# An antibody Fv against an EexN family lipoprotein

The surface this binder covers is mostly helical, with a short loop at one side, and it mixes lysines, arginines and acidic residues with aromatic and aliphatic ones. It belongs to an EexN family lipoprotein from Enterobacterales, and the sequence shown may be just one domain of that protein.

Target: MKKSIYLISAVVLAISITACKEQKSEAWYKDHPTETYNTYSDCLKSGESSDNCEFSYRAAKMFARSDNPEISNKFTELFNKKDEIRKQLTN

Starting Fv: VH: QVQLLESGGGLVQPGRSLRLSCAASGFTLSSSEMHWVRQPPGKGLEWVSGSDSDGSSTVYADSVKGRFTISRDSAKNSLHLQMNSLRVEDTALYYCAKADAKYIEYGGFDDYFGIWGQGTMVTVSS VL: AIRMTQSPSSLSASVGDRVTITCRASQSVNSELNWYQQKPGKAPNLLIYAASILQSGVPSRFSGSGSGTDFTLTISSLQPEDFATYYCQQDQSPYITFGGGTKVEIK

Predicted starting complex, target first:
Amino acid sequence: MKKSIYLISAVVLAISITACKEQKSEAWYKDHPTETYNTYSDCLKSGESSDNCEFSYRAAKMFARSDNPEISNKFTELFNKKDEIRKQLTN
Amino acid sequence: QVQLLESGGGLVQPGRSLRLSCAASGFTLSSSEMHWVRQPPGKGLEWVSGSDSDGSSTVYADSVKGRFTISRDSAKNSLHLQMNSLRVEDTALYYCAKADAKYIEYGGFDDYFGIWGQGTMVTVSS
Amino acid sequence: AIRMTQSPSSLSASVGDRVTITCRASQSVNSELNWYQQKPGKAPNLLIYAASILQSGVPSRFSGSGSGTDFTLTISSLQPEDFATYYCQQDQSPYITFGGGTKVEIK
């Protein structure tokens, strides 16, 4: 009985701890293109609306505007995926 | 209340310079993507320049590139547009606009110009 | 830069009419297309974002459709307060561009 109560409490606490992701700034994402891509891609898949998702979205827009075609093409492709994901979820 | 107030317009001769200001209130400018949009009298809207939240990425329309410079003053919570080598075709009402990101369920975010000032008039004429 | 061609440039319609305004992009903008209403002497107001999503507080007679290069704004039953100029705007490219505008006159 006591073990079951502690297990339930520990599970709830662990879920709460793992759900609290460290917040990054928009400026941080602008300096970290790989993490921006990964974070925003995950946000599109999950539908998360957190500050990290907004900030990584804004940084992704900046990278899509880059004069470097390798970077700009990669992030433009991500925005093409955004439209496809949205169409699938809103049907 | 979130507001944008433009100033610094006026009548100038071709080849001269003007500096426009946009005072922001009700929000911190450093957290927002900001833009200048102009409208010649009786004509349509024309985007001029944009600055991301920290000013690290700036972009200009081809018609003003090399002549106009967008900047921020975080101490004054203001956006600026330095306009050099002015031409008659730069005559317009100049709006300051804040881009907003809107959450879309399972689609992430999309941007639009959500907050506009009332504009400041720039007239370039001999 | 992505050119936005808006049609028609002006129209006249009666209260209650269905009005359709089109916007064509010179290359795909996916769904990154917004619609604004501007009344004389006022700043533009957002009507529709992401091609088809109605901004909060905008009457349901306004609707948007399209993706890629071809977009439509529809007013299902024109009202006297809809006298205005309407602009499309793309936000896909770093060079943001507006359509030339459609002036709607109500008789």
């Amino acid at each position: 009985m006591k073990k079951s109560i502690y297990l339930i409490s520990a599970v709830v606490l662990a879920i709460s701890i793992t759900a609290c992701k460290e917040q990054k700034s928009e400026a941080w994402y602008k300096d970290h293109p790989t993490e921006t891509y990964n974070t925003y891609s995950d946000c599109l898949k999950s539908g998360e609306s957190s500050d990290n998702c907004e900030f990584s979205y804004r940084a992704a827009k900046m990278f899509a505007r880059s004069d470097n075609p390798e970077i700009s093409n990669k992030f433009t492709e991500l925005f093409n995926k955004k439209d496809e994901i949205r169409k699938q979820l809103t049907n | 209340q979130v507001q944008l107030l433009e100033s610094g317009g006026g009548l100038v001769q071709p080849g001269r310079s003007l500096r426009l200001s946009c005072a922001a209130s009700g929000f911190t400018l450093s957290s927002s993507e900001m833009h200048w949009v102009r409208q010649p009298p009786g004509k349509g809207l024309e985007w001029v320049s944009g600055s991301d939240s920290d000013g690290s990425s700036t972009v200009y329309a081809d018609s003003v590139k090399g002549r106009f410079t967008i900047s921020r003053d975080s101490a004054k919570n203001s956006l600026h547009l330095q306009m050099n080598s002015l031409r008659v075709e730069d005559t317009a009402l100049y709006y300051c606009a804040k881009a907003d990101a809107k959450y879309i369920e399972y689609g992430g975010f999309d941007d639009y110009f959500g907050i506009w000032g009332q504009g400041t008039m720039v007239t370039v004429s001999s | 830069a992505i050119r936005m061609t808006q049609s028609p440039s002006s129209l006249s319609a009666s209260v209650g009419d269905r009005v359709t305004i089109t916007c064509r992009a010179s290359q795909s903008v996916n769904s990154e297309l917004n619609w604004y209403q501007q009344k004389p002497g006022k700043a533009p107001n957002l009507l529709i974002y992401a091609a088809s999503i109605l901004q909060s507080g905008v009457p349901s007679r306004f609707s948007g459709s399209g993706s890629g290069t071809d977009f439509t704004l529809t007013i299902s039953s024109l009202q006297p307060e809809d006298f205005a100029t309407y602009y499309c705007q793309q936000d896909q490219s770093p060079y943001i561009t507006f359509g030339g505008g459609t002036k709607v006159e109500i008789k």

All structures and outcomes here are computed predictions, untested by experiment.

Binder residues are marked HC (heavy chain) or LC (light chain), and unmarked residues belong to the target. Numbering runs sequentially along each chain and follows no antibody scheme. Each design is made from, and compared with, the best so far, called the incumbent.

## 1. HC Tyr103→Gln + HC Tyr106→Ile

Both tyrosines sit in CDR-H3. HC Tyr103 lies against Gly47 and Ser49 and hydrogen-bonds to the Gly47 backbone, while HC Tyr106 touches Gly47 and Leu89. The design scores level with the incumbent, which stays.

HC Gln103 hydrogen-bonds to Ser49, and HC Ile106 keeps the Gly47 contact. Elsewhere, HC Asp111 gains a hydrogen bond to Tyr57 and LC Asp91 loses its salt bridge to Lys61. The target loop seems to accept non-aromatic partners.

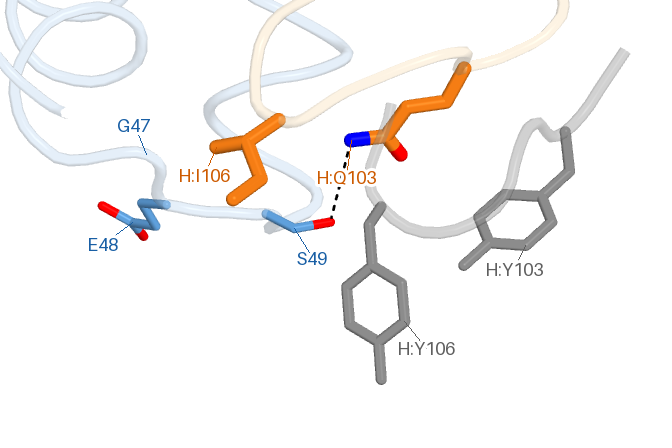
HC Tyr103→Gln + HC Tyr106→Ile near Gly47, Glu48 and Ser49, with the old binder laid onto the new pose; old side chains are gray, new ones orange and target residues blue. Here and below, any dashes link polar atoms that lie close in one sampled model; the discussion ignores those that don't recur across predictions.

## 2. HC Ser53→Gly

This CDR-H2 serine hydrogen-bonds to Glu26. Removing its side chain makes no appreciable difference, and the incumbent is kept.

The glycine has no lasting target contact, while LC Asn30 gains a hydrogen bond to the Asn80 backbone. The Glu26 bond may be worth little, as is common where water can replace a partner, or gains elsewhere may offset it.

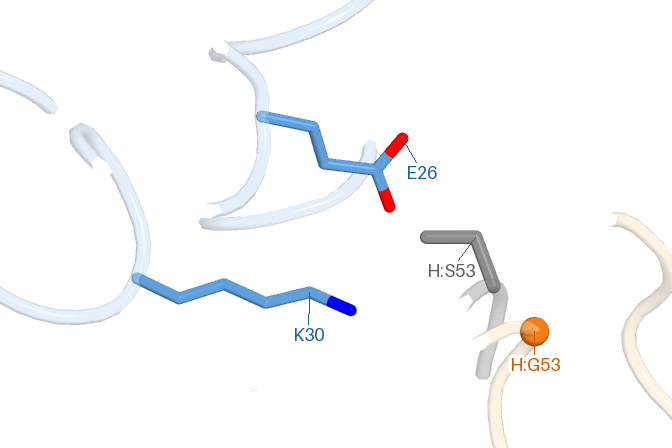
HC Ser53→Gly beside Glu26 and Lys30.

## 3. HC Glu33→Pro + LC Ala50→Ser

HC Glu33, in CDR-H1, grazes Arg58, and LC Ala50, in CDR-L2, grazes Arg86. The result is a predicted loss, and both changes are dropped.

The complex cannot be placed reliably, so there are no new contacts to read. Proline removes a negative charge near basic residues and restricts the backbone, making it the likelier culprit, but neither change is tested alone.

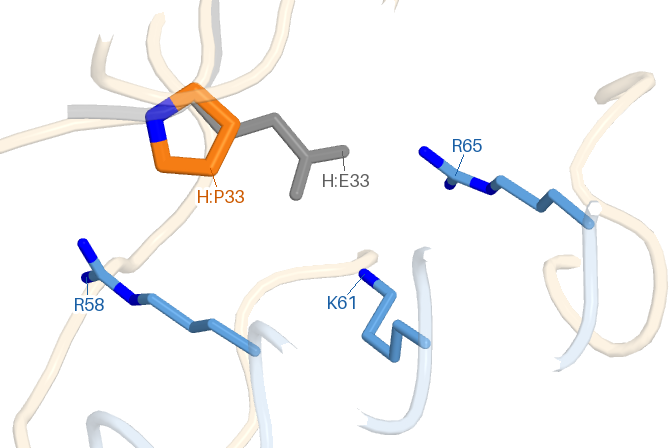
HC Glu33→Pro near Arg58, Lys61 and Arg65, with the variant laid onto the earlier design's pose.

## 4. HC Gly107→Asp

This CDR-H3 glycine makes only faint contact with Leu44, Lys82 and Arg86. With aspartate, the design ties the incumbent and does not replace it.

HC Asp107 forms a salt bridge with Arg86 but also sits close to the like-charged Asp83, and LC Asp91 loses its bridge to Lys61. Attraction and repulsion plausibly cancel: a new charge feels all its neighbours.

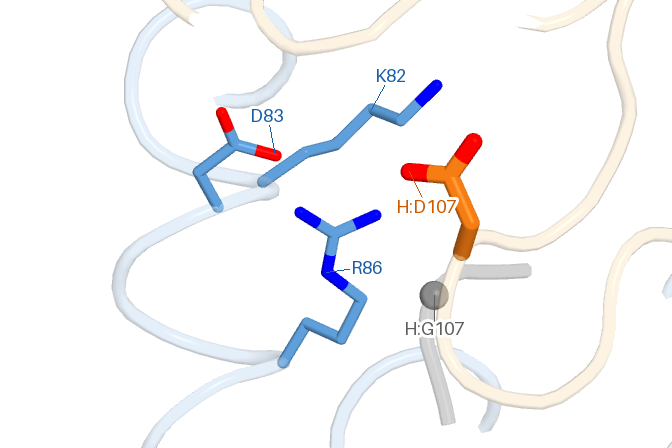
HC Gly107→Asp among Lys82, Asp83 and Arg86.

## 5. LC Pro94→Ser

In CDR-L3, LC Pro94 rests against Arg65. The prediction hardly moves with serine, so proline stays.

LC Ser94 touches the same arginine, and LC Asn30 and LC Gln92 gain hydrogen bonds to Asn80. The Arg65 contact apparently does not require a proline ring.

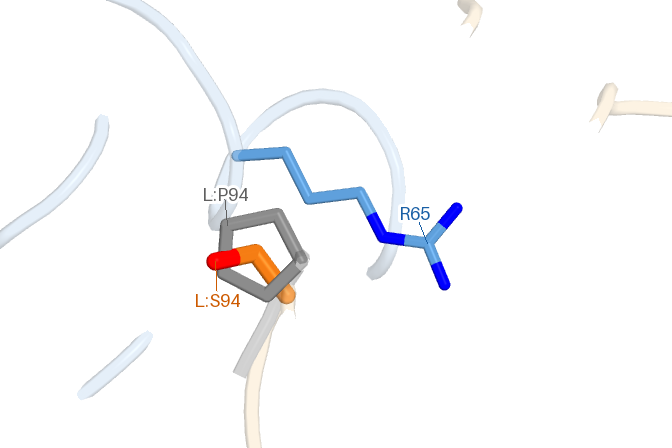
LC Pro94→Ser next to Arg65.

## 6. HC Tyr106→Pro + HC Asp110→Asn

HC Tyr106 covers Gly47 and Leu89, and HC Asp110, further along CDR-H3, forms salt bridges with Lys82 and Arg86. This pair scores neither above nor below the incumbent and is set aside.

HC Pro106 meets Leu89 and Thr90, while HC Asn110 holds no stable contact. Losing the bridges costs surprisingly little. Perhaps LC Glu32, another partner of Lys82, provides enough negative charge, or the proline compensates.

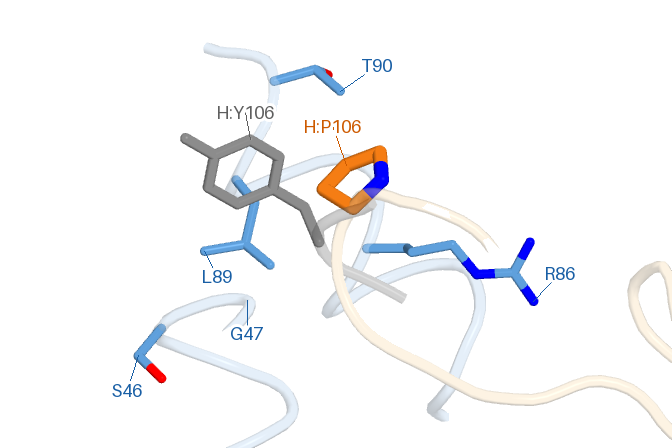
HC Tyr106→Pro with Ser46, Gly47, Arg86, Leu89 and Thr90.

## 7. HC Tyr106→Ser

Here the tyrosine over Gly47 and Leu89 is changed alone. The outcome is essentially unchanged, and the incumbent holds.

HC Ser106 lies against Arg86 and hydrogen-bonds to its backbone. Isoleucine, proline and serine each find something to touch, suggesting a permissive position with several comparable arrangements.

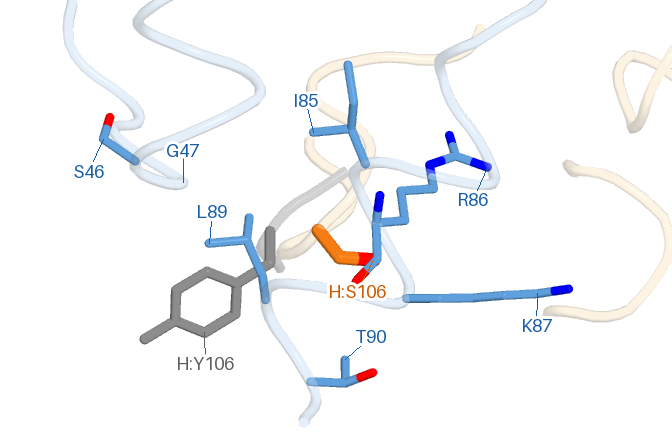
HC Tyr106→Ser near Gly47, Arg86, Leu89 and their neighbours.

## 8. HC Ser57→Gly + HC Tyr103→Ala

HC Ser57, in CDR-H2, just reaches Met62, and HC Tyr103 engages Gly47 and Ser49. The design comes out about even with the incumbent and is not adopted.

Its pose is too uncertain to interpret, so contacts cannot explain the tie. That makes it weak evidence that either side chain is dispensable.

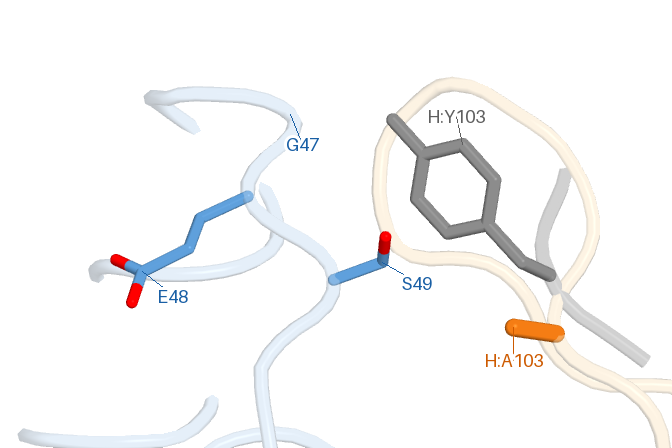
HC Tyr103→Ala by Gly47, Glu48 and Ser49.

## 9. LC Ala50→Thr

LC Ala50 sits at the limit of contact with Arg86. Threonine brings neither a predicted gain nor a loss, and alanine remains.

The larger side chain now rests on Arg86. There seems to be room here, but touching a flexible surface arginine may add little.

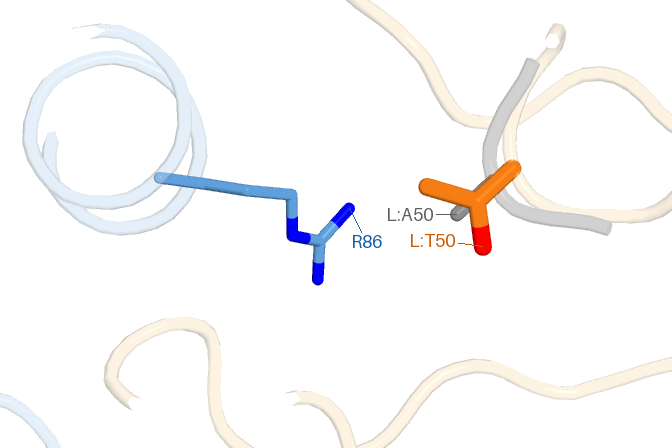
LC Ala50→Thr beside Arg86.

## 10. HC Tyr103→His + HC Asp111→Lys

HC Tyr103 contacts the Gly47 to Ser49 loop. HC Asp111, also in CDR-H3, lies against Tyr57 and forms a salt bridge with Lys61. The design scores below the incumbent and is discarded.

No dependable pose emerges. Charge reversal is the probable cause, since a lysine would face Lys61, and designs with glutamine or alanine at HC 103 hold level. The histidine's share cannot be separated, however.

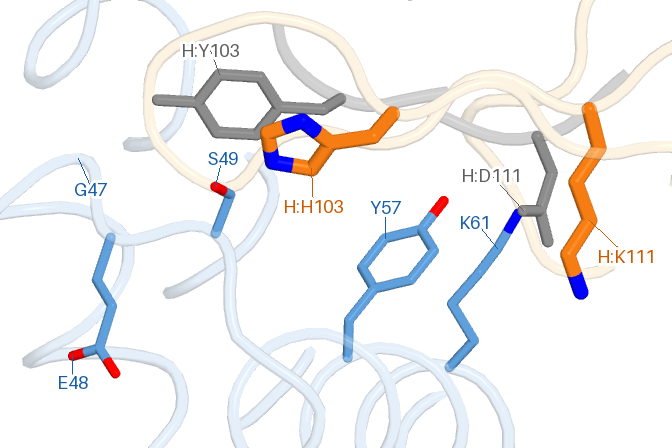
HC Tyr103→His + HC Asp111→Lys with Gly47, Glu48, Ser49, Tyr57 and Lys61.

## 11. HC Phe109→Tyr + LC Pro94→Lys

HC Phe109, in CDR-H3, sits on a helical patch formed by Cys53, Glu54 and Tyr57, while LC Pro94 touches Arg65. Together the changes give a predicted gain, and this design becomes the incumbent.

HC Tyr109 keeps the patch and adds hydrogen bonds from its backbone to Tyr57 and Lys82. LC Lys94 still lies along Arg65. A better-seated CDR-H3 could explain the gain, though neither change is isolated. HC Asp111 also hydrogen-bonds to Tyr57, but it does so in several tied designs too, so that bond is unlikely to be decisive.

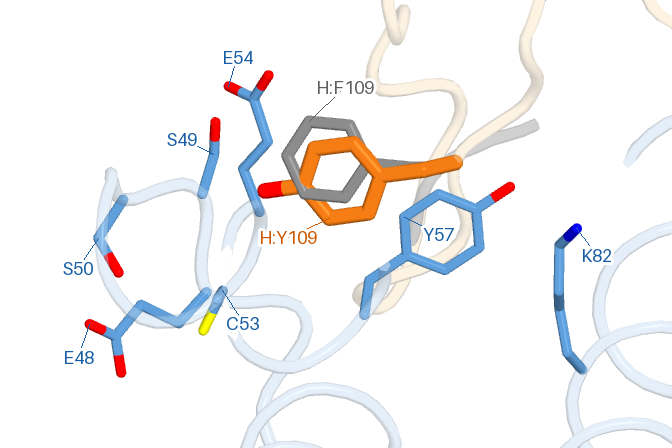
HC Phe109→Tyr with Cys53, Glu54, Tyr57, Lys82 and nearby residues.

## 12. HC Asp52→Asn

This CDR-H2 aspartate forms a salt bridge with Lys30. The asparagine version falls below the incumbent, so aspartate is retained.

The model no longer settles on a trustworthy pose. Asparagine keeps nearly the same shape while losing the charge, which points to the Lys30 bridge as an anchor.

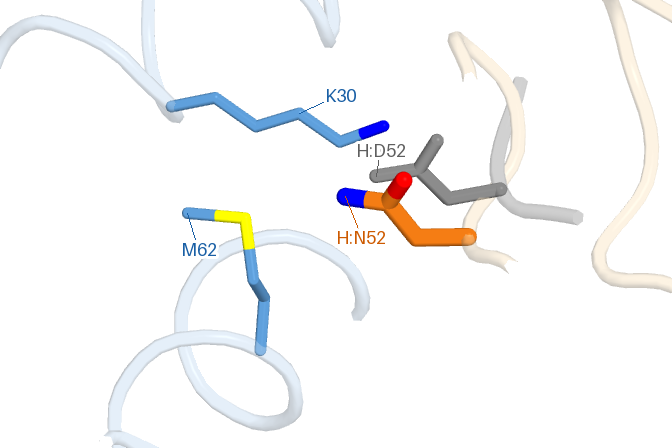
HC Asp52→Asn near Lys30 and Met62.

## 13. LC Glu32→Asn

In the incumbent, this CDR-L1 glutamate forms salt bridges with Lys82 and Arg86. The score stays about where it is, and the change is left behind.

LC Asn32 only brushes Lys82. This mirrors design 6: HC Asp110 and LC Glu32 serve the same basic patch, and each may cover for the other.

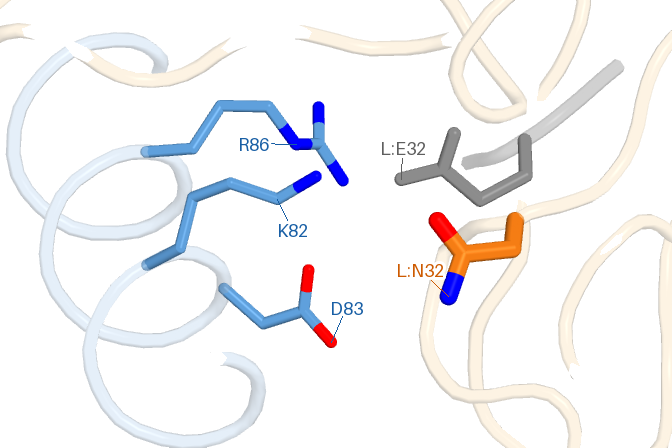
LC Glu32→Asn with Lys82, Asp83 and Arg86.

## 14. HC Ala101→Thr

Near the start of CDR-H3, HC Ala101 touches Glu54. Threonine scores above the incumbent and is carried forward.

HC Thr101 keeps Glu54 and also reaches Tyr57. Its branched side chain probably fills space beside the aromatic ring. Because the change is made alone, the predicted gain can be assigned to it.

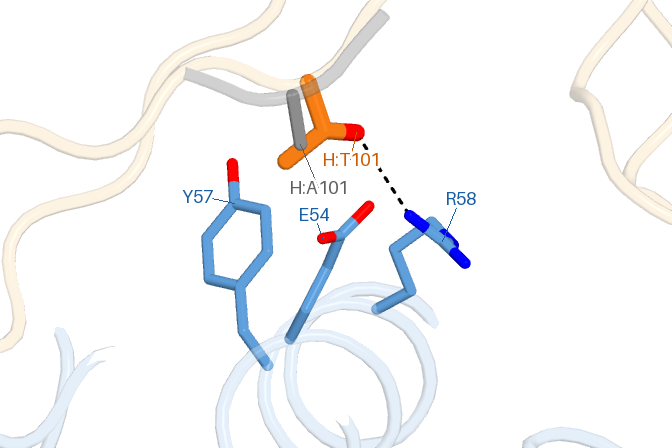
HC Ala101→Thr against Glu54, Tyr57 and Arg58.

## 15. HC Gly107→Ser

The backbone of HC Gly107 now hydrogen-bonds to Tyr40. Serine yields a draw, leaving the incumbent in place.

HC Ser107 lacks that bond and merely skims Lys82 and Arg86. HC Glu33 gains a salt bridge with Arg65 and HC Ser57 meets Met62, while HC Thr101 loses Glu54 and HC Tyr106 trades Gly47 for Thr90. The interface seems to shift into an arrangement of similar merit.

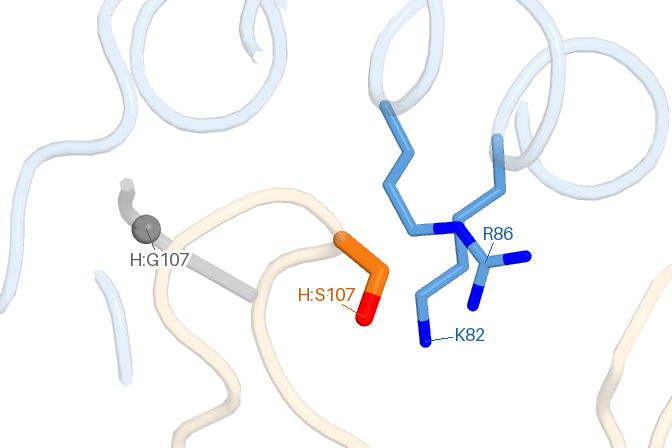
HC Gly107→Ser near Lys82 and Arg86, with the old binder laid onto the new pose.

## 16. HC Tyr109→Gly + LC Gln92→Phe

HC Tyr109 lies against Tyr40, Cys53, Glu54 and Tyr57, and its backbone hydrogen-bonds to Tyr57 and Lys82. LC Gln92, in CDR-L3, has only marginal contact with Arg65. The predicted gain is large, and the design takes over as incumbent.

HC Gly109 keeps the backbone bond to Lys82. HC Tyr103 gives up its hydrogen bond to Gly47 and moves onto Tyr40, Cys53 and Glu54, occupying the vacated patch. Glycine's small size and flexibility plausibly let the loop repack around a different ring. LC Phe92 remains marginal to Arg65, so its contacts explain little, but a contribution cannot be excluded.

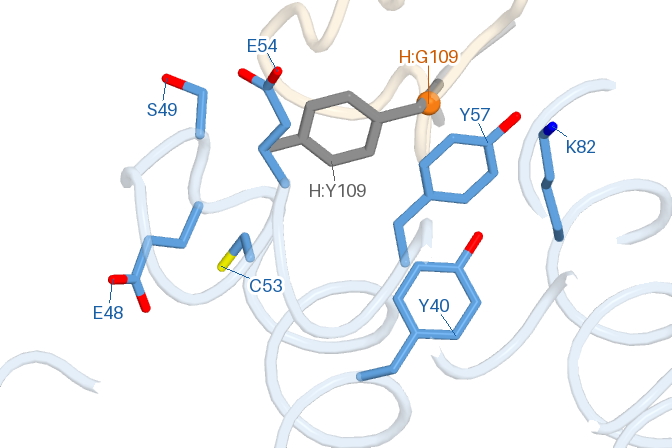
HC Tyr109→Gly with Tyr40, Cys53, Glu54, Tyr57, Lys82 and nearby residues.

## What the target wants from a binder

Design 16 is the best overall, scoring far above the start with a confidently predicted interface. Relative to the starting Fv, it carries HC Ala101→Thr + HC Phe109→Gly + LC Gln92→Phe + LC Pro94→Lys.

Final Fv: VH: QVQLLESGGGLVQPGRSLRLSCAASGFTLSSSEMHWVRQPPGKGLEWVSGSDSDGSSTVYADSVKGRFTISRDSAKNSLHLQMNSLRVEDTALYYCAKADTKYIEYGGGDDYFGIWGQGTMVTVSS VL: AIRMTQSPSSLSASVGDRVTITCRASQSVNSELNWYQQKPGKAPNLLIYAASILQSGVPSRFSGSGSGTDFTLTISSLQPEDFATYYCQQDFSKYITFGGGTKVEIK

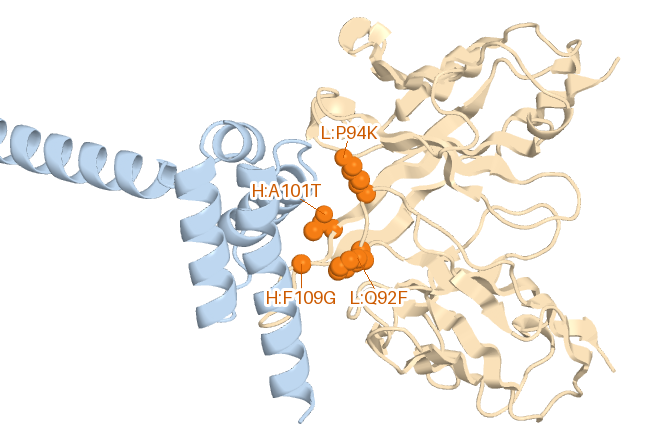
The whole final complex, with the target pale blue, the binder pale orange and the side chains that differ from the start as orange spheres.

The predictions favor an aromatic ring on the patch formed by Tyr40, Cys53, Glu54 and Tyr57. It fares best coming from HC Tyr103, with the small, branched HC Thr101 also against Tyr57. In that arrangement, the glycines at HC 107, 108 and 109 offer backbone hydrogen bonds to Arg86, Tyr40 and Lys82, respectively.

Around this core, the predictions favor acidic side chains facing the target's basic ones. The evidence is clearest for HC Asp52 at Lys30, and suggestive for HC Asp111 and HC Glu33, both at Lys61 in the final model. HC Asp110 and LC Glu32 share Lys82 and Arg86; each can be lost in a design that ties, but removing both is untested. LC Asp91 pairs with Arg65, and the neighbouring LC Lys94 reaches Asp67. HC 106 appears tolerant of very different side chains.

The predictions argue against neutralizing HC Asp52 and, less certainly, against lysine at HC 111 or proline at HC 33. An added acid near Asp83, or a little more bulk against Arg86, brings no predicted benefit.